# A nanobody against hydroxymyristoyl-ACP dehydratase

A glutamine near the end of a helix marked this site on hydroxymyristoyl-ACP dehydratase, a fatty acid synthesis enzyme from the Terrabacteria group. Nearby lay strand edges, short loops and the C-terminal tail. All structures and binding effects described here were predicted, and none was measured.

Target sequence: MNLFPLERITTIDPGKKAQAWQNVPHTLSFFSTHFPRFPVVPGVLLLGNFAELAAWLLNEQTGQQWKLAGAERVRFMHFVKPGDQMEVAVELKKLSVESALLSGTIQVAGKVVVTARQIRLFPIGKGVDS

Starting nanobody: EVQLVESGGGLVQAGGSLRLFCAASGFTVSGYMMAWLRQAPGKRREWVALIGRLGRKSYADSVKDRFTISRDNAKNTVSLQMNSLKPEDTAIYFCARRLPSGRFLWGQGTQVTVSS

Folding the sequences together gives this model.
């Protein structure tokens, strides 16, 4: 479960592109115990934001639940700090009955801070063709 | 009861066309991602085409630009228009929907045979 779930999810292009907002509160407990002098959001939590938005977009198109299978070609260009407002966006690149591939970006104050070129999800279920 | 029934298969010459139909009962096709899959003799079942709830279509590379999936919400059917057919398209074709359990709901299939 994400420590700070996405807010205000909107559809830019139904079933293809979505964006969401996420404020980074100063009061998150991991800032006080994890990097108290230079609080930053760990990269693994930012991947969680991509996964959450991607799964939402895929559910909109398919009616199925999806989970993150992996992410590749991820670049962390700038730190995300308390007080930042993140704009998370994903775009569906490929969809089959067994998998989906998306790309994603996170921006803060109009500046791209994270990109992910390959975000892969699989549908949740027993996974049997019978 | 939830059912899918495929029809429209048959024998066709290479280069020809065929249209398959899938009639759904017990649910509305517009509420789900619907798919066509096929199984050739001695091979695993492979997906061919899908249409999402919001109308987005996707195709396997082997049939792209030759096959078109469509949905008719008024008749509660899904169809597959197959053009420029090749002998390697010979297979039993299945209409499918994924159930909440993660299993596919299938019809009985319809045979398509493409002669050279």
């Amino acid at each position: 479960m994400n420590l700070f779930p996405l807010e205000r999810i909107t559809t830019i292009d139904p079933g293809k592109k979505a964006q969401a907002w996420q404020n980074v509160p100063h009061t998150l407990s991991f800032f006080s115990t994890h990097f108290p002098r230079f609080p930053v959001v760990p990269g693994v939590l930012l991947l969680g934001n991509f996964a959450e938005l991607a799964a939402w977009l895929l559910n909109e198109q398919t009616g199925q639940q999806w989970k993150l299978a992996g992410a590749e070609r991820v670049r962390f260009m700038h730190f995300v700090k308390p007080g930042d407002q993140m704009e998370v966006a994903v775009e569906l690149k490929k969809l089959s009955v067994e998998s989906a591939l998306l790309s994603g970006t996170i921006q803060v104050a109009g500046k791209v801070v994270v990109t992910a070129r390959q975000i892969r999800l699989f549908p949740i279920g027993k996974g049997v063709d019978s | 009861e939830v059912q899918l029934v495929e029809s429209g298969g048959g024998l066709v010459q290479a280069g020809g066309s065929l249209r398959l139909f899938c009639a759904a009962s017990g649910f509305t096709v517009s509420g789900y991602m619907m798919a066509w899959l096929r199984q050739a003799p001695g091979k695993r079942r492979e997906w061919v085409a899908l249409i999402g709830r919001l109308g987005r279509k996707s195709y396997a590379d082997s049939v792209k630009d030759r096959f078109t999936i469509s949905r008719d919400n008024a008749k509660n059917t899904v169809s597959l228009q197959m053009n420029s057919l090749k002998p390697e398209d010979t297979a039993i074709y299945f209409c499918a929907r994924r159930l909440p359990s993660g299993r596919f709901l299938w019809g009985q299939g319809t045979q398509v045979t493409v002669s050279s």

Numbering is sequential along each chain, with no antibody scheme applied. The nanobody's CDR2 lay against that glutamine, target Q61, while CDR3 reached target Q64 and the tail. Every mutation was in the nanobody, and each candidate was built on and compared with the template, the best design up to that point.

## 1. L50P, L54Y, R56Y and R103G

In CDR2, L50 rested on target L95–V97, L54 on P14, E60 and Q61, and R56 on Q61 near K16. CDR3's R103 touched target V128. Replacing all four scored below the template. Both tyrosines gained hydrogen bonds, Y54 to target E60 and Y56 to the K93 and K94 backbone. However, P50 kept only target S96 and G103 left V128, losses that may have outweighed the gains.

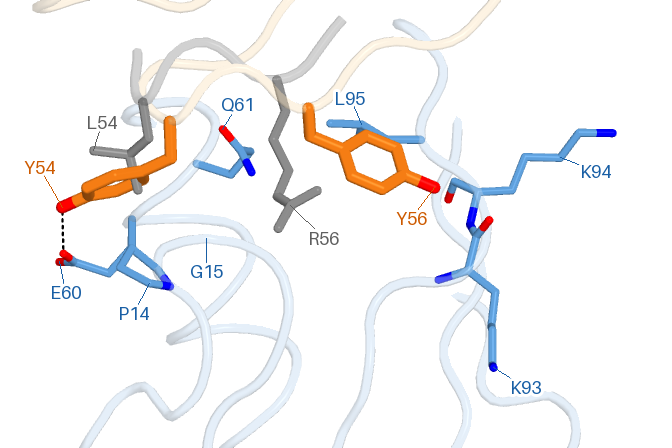
R56Y and L54Y near target P14, E60, Q61 and K93–L95, with old side chains gray, new ones orange and target residues blue. Dashes in these pictures mark polar contacts in a single prediction; the text follows the consensus of the predictions, so the two can differ.

## 2. G52A, L54S, G102Y and R103E

G52 grazed target Q61 beside L54's contacts, while in CDR3 G102 brushed G125 and V128, and R103 leaned on V128. The calculation strongly disfavored this candidate. It could not be placed reliably, so no single mutation could be blamed.

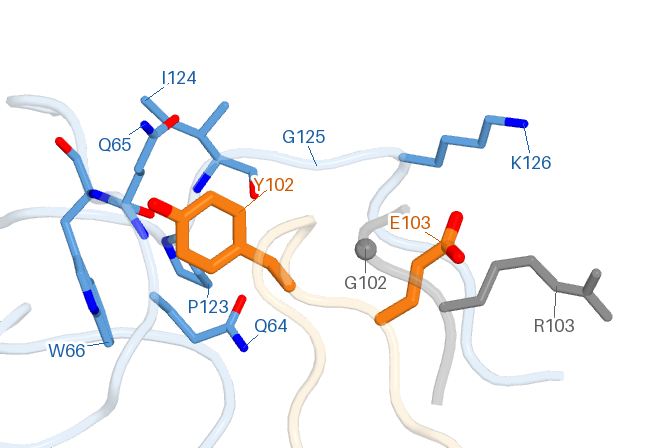
G102Y and R103E, overlaid on the template's pose, near target Q64–W66 and P123–K126.

## 3. L54Y

L54 touched target P14, E60 and Q61, and its backbone hydrogen-bonded to Q61. Tyrosine alone was expected to reduce affinity. It bonded to target E60 but lost P14, and the backbones of both Y54 and R53 gave up their bonds to Q61. In this setting the ring probably unsettled the loop.

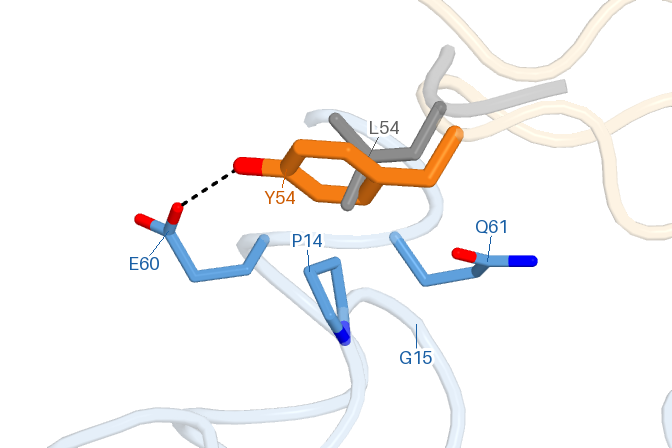
L54Y beside target P14, G15, E60 and Q61.

## 4. R56S

R56 lay against target Q61, with its positive charge close to K16. Serine scored far below the template. No dependable binding mode emerged, suggesting that relieving the repulsion could not make up for losing the side chain's bulk.

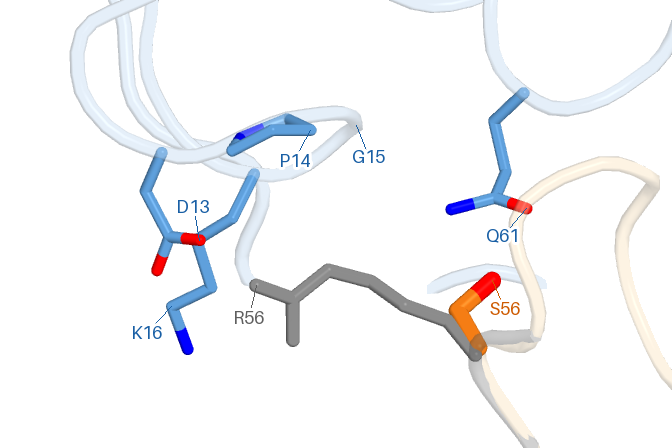
R56S, overlaid on the template's pose, near target D13–K16 and Q61.

## 5. G52E and L54V

G52 only skimmed target Q61, whereas L54 also covered P14 and E60. The pair was heavily disfavored by the calculation, and its position on the target was uncertain. Glutamate may have been too long for the space, or valine too short to replace leucine.

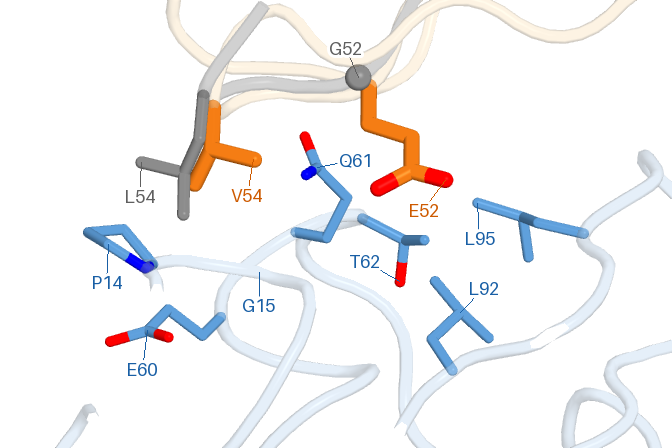
L54V and G52E, overlaid on the template's pose, near target P14, E60–T62 and L95.

## 6. R98Y

CDR3's R98 contacted target Q64, hydrogen-bonded to the V97 backbone and formed a salt bridge with the target's E98. Tyrosine was expected to reduce affinity sharply. The complex was not modelled convincingly, perhaps because a broad, rigid ring fitted poorly beside target Q64.

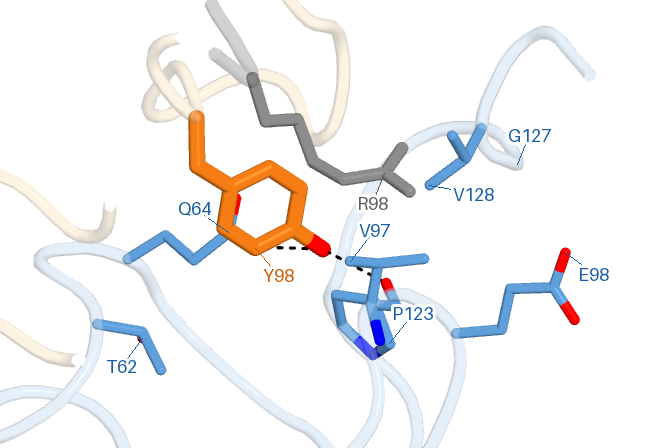
R98Y among target Q64, V97, E98 and V128.

## 7. L50W

L50 sat against target L95, S96 and V97. With tryptophan there, the candidate scored far below the template. No trustworthy arrangement was found; the indole was probably too large for this closely fitted spot.

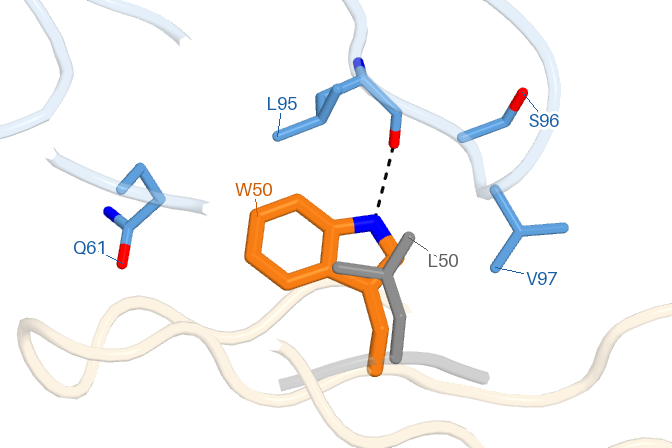
L50W facing target Q61 and L95–V97.

## 8. R53N and F104Y

CDR2's R53 hydrogen-bonded to the target's helix end at N59 and Q61, and CDR3's F104 touched V97 and D129. The calculation strongly disfavored the pair and left its docking unresolved. Losing arginine's reach was a plausible cause, though neither mutation was tested alone.

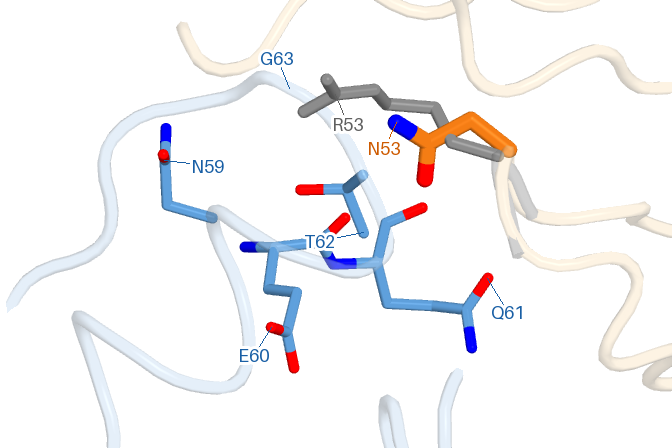
R53N, overlaid on the template's pose, beside target N59–G63.

## 9. R53T and R56Q

Both arginines lay against target Q61, with R53 also bonding to the N59 backbone and R56 approaching K16. Replacing them was expected to reduce affinity greatly. Without a reliable model, the effects of the two substitutions could not be separated.

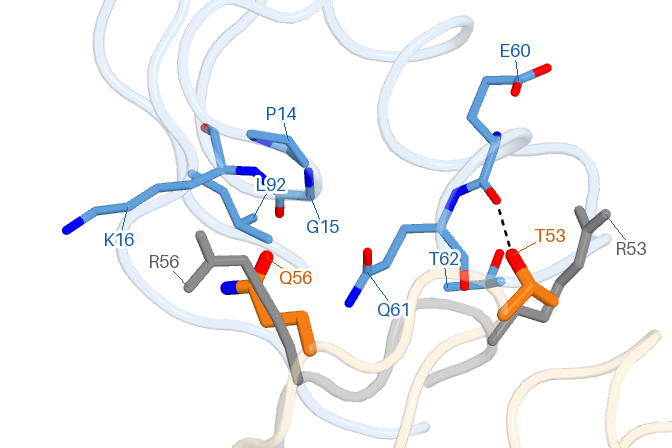
R53T and R56Q near target P14–K16 and E60–T62.

## 10. R56I

The template's R56 still touched target Q61 near the like charge of K16. Isoleucine scored above it, and R56I entered the template. I56 nestled against target G15, K16 and Q61, while nanobody L54 gained G15 and the G55 backbone bonded to Q61. Unlike serine, isoleucine apparently removed the repulsion while supplying enough nonpolar bulk to seat the loop.

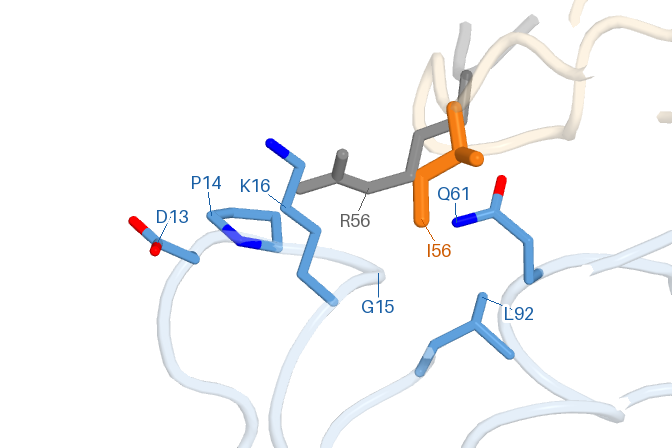
R56I beside target D13–K16, Q61 and L92.

## 11. G55H, I56V, R98L and R103Y

The G55 backbone bonded to target Q61, I56 covered G15, K16 and Q61, and R98 bonded to Q64 and V97. R103 had no persistent partner. This set was disfavored by the calculation. H55 kept the backbone bond and Y103 stayed unengaged, but V56 traded target G15 for L92, L98 made no hydrogen bonds, and nanobody L50 lost target V97. These losses may have added up.

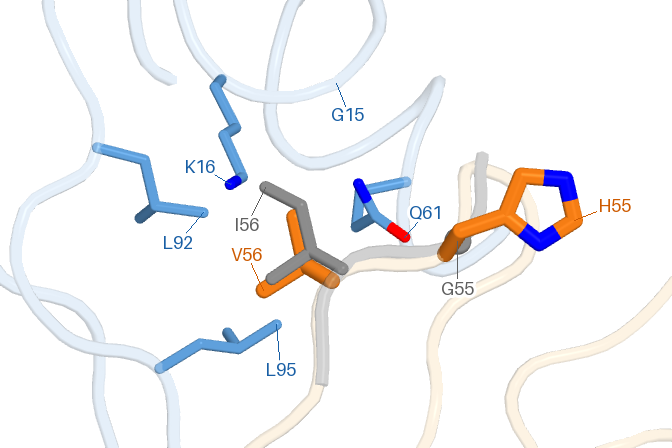
I56V and G55H near target G15, K16, Q61, L92 and L95.

## 12. G52T and L54Y

G52 made only glancing contact with target Q61, while L54 spanned P14, G15, E60 and Q61. Together the mutations were expected to enhance affinity, and both joined the template. T52 touched and hydrogen-bonded to target Q61. Y54 bonded to E60 and lay over T11, P14 and G15, and nanobody M33 gained a backbone bond with target T62.

As in candidate 3, backbone bonds to target Q61 were lost, but T52 now offered a replacement. That, or the presence of I56, could explain why tyrosine fared differently here.

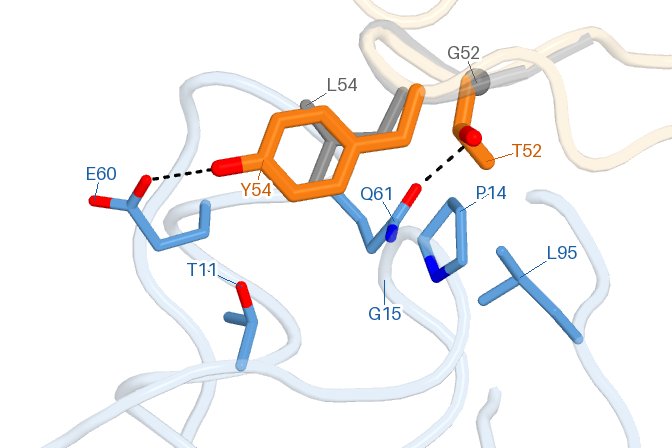
L54Y and G52T near target T11, P14, G15, E60 and Q61.

## 13. Y32W, R53Q, L99N and G102D

R53 bonded to the backbone of target E60 and Q61. CDR1's Y32 grazed target T62, G102 brushed I124 and G125, and L99 had no lasting contact. The candidate scored far below the template. Q53 kept target Q61 but lost the E60 bond, W32 found no stable partner, and nanobody M33 lost its T62 bond and V97 contact. D102 met target G125 and N99 skimmed Q64, probably too little to offset a weaker hold on the helix.

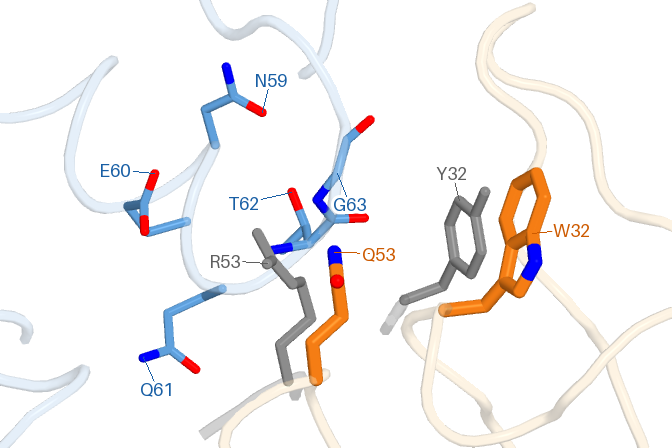
R53Q and Y32W around target N59–G63.

## 14. L50Y and G102S

L50 still lay on target L95–V97, and G102 lightly touched I124 and G125. The calculation strongly disfavored the pair, and no credible complex resulted. As with tryptophan, crowding at position 50 seemed likely, although G102S may have contributed.

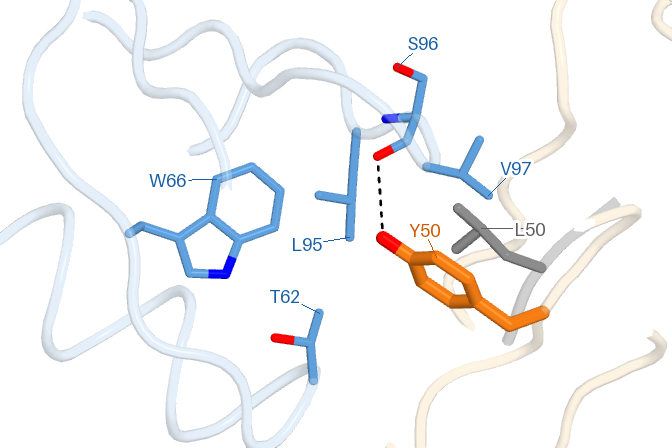
L50Y near target T62, W66 and L95–V97.

## 15. R103G

In this template, R103 only brushed target S130. Glycine scored about level with it and was not adopted. G103 hovered near target K126, G127 and S130, and small gains and losses appeared elsewhere. The arginine side chain seemed to contribute little.

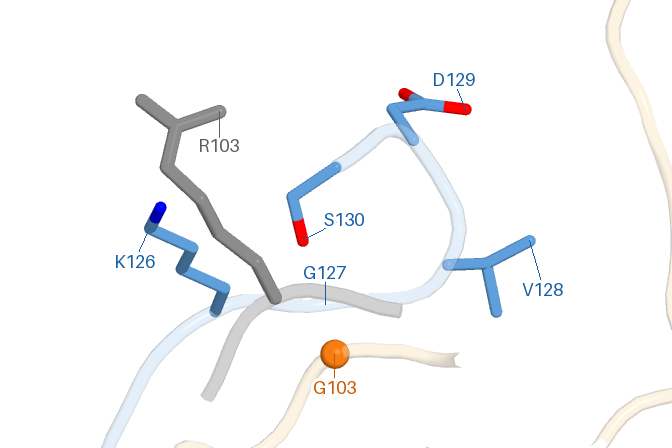
R103G beside target K126–S130.

## 16. R98A, S101D, R103G and F104Y

In CDR3, R98 engaged target Q64, V97 and E98, and F104 touched V97. S101 and R103 merely grazed target G125 and S130, respectively. The combination was favored by the calculation, and all four mutations entered the template.

A98 gave up its salt bridge and hydrogen bonds but stayed against target Q64, which now bonded to the backbones of nanobody L99 and G103. D101 formed a salt bridge and a backbone bond with target K126, and Y104 spread over V97, G127 and V128. Smaller side chains may have let the loop settle closer, but no mutation could be credited individually.

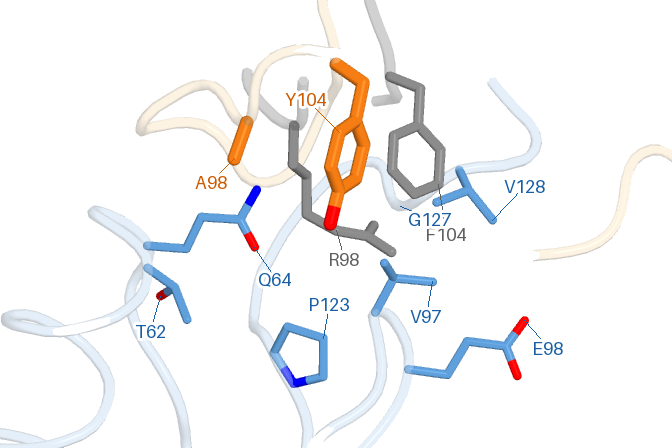
R98A and F104Y among target Q64, V97, E98, G127 and V128.

## 17. S58Y and A98Q

CDR2's S58 hydrogen-bonded to the target L95 backbone, and A98 rested against Q64. These mutations were expected to reduce affinity. Y58 exchanged that bond for contact with target L92, K94 and L95. Q98 bonded to target Q64, but the backbones of nanobody L99 and G103 no longer did, suggesting that the longer side chain displaced them.

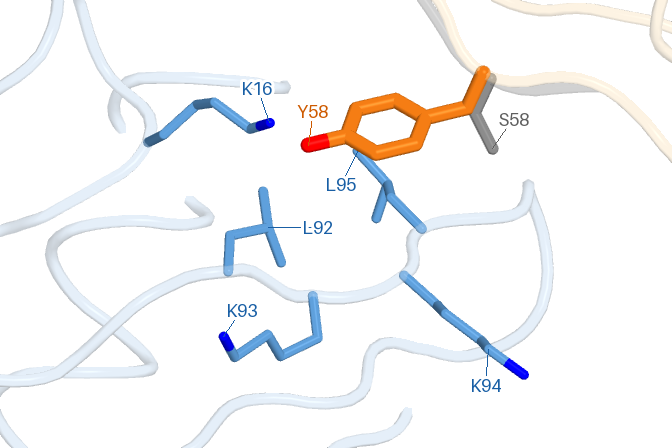
S58Y beside target K16 and L92–L95.

## What the predictions favored

Candidate 16 was the best design overall, carrying G52T, L54Y, R56I, R98A, S101D, R103G and F104Y. It scored far above the starting nanobody, with a confidently predicted interface.

Final nanobody: EVQLVESGGGLVQAGGSLRLFCAASGFTVSGYMMAWLRQAPGKRREWVALITRYGIKSYADSVKDRFTISRDNAKNTVSLQMNSLKPEDTAIYFCARALPDGGYLWGQGTQVTVSS

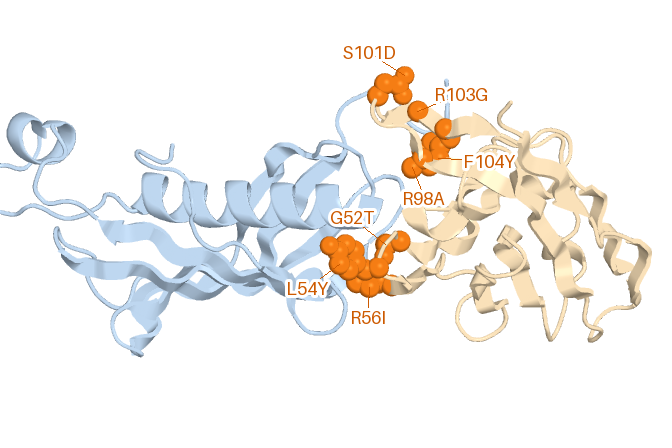
The final complex, with the target pale blue, the nanobody pale orange and side chains that differ from the start as orange spheres.

The predictions favored a CDR2 gathered around target Q61. T52 supplied a compact hydrogen-bonding group, R53 reached the helix-end backbone, and I56 placed branched, nonpolar bulk beside target K16. Y54 bonded to target E60 but was favored only alongside T52 and I56. Along target L95–V97, the preferred design kept nanobody W47, a medium-sized aliphatic residue at 50 and a small hydrogen-bond donor at 58.

In CDR3, the calculation favored a combination: small residues at 98 and 103 with the backbone bonding to target Q64, an acid at 101 facing K126, and an aromatic at 104 over V97 and V128.

The changes to avoid, on these predictions, were aromatics at 50, serine at 56, tyrosine at 98 and replacement of R53, though the last was tested only in combinations. Candidates that added side-chain contacts at the expense of backbone hydrogen bonds often scored lower.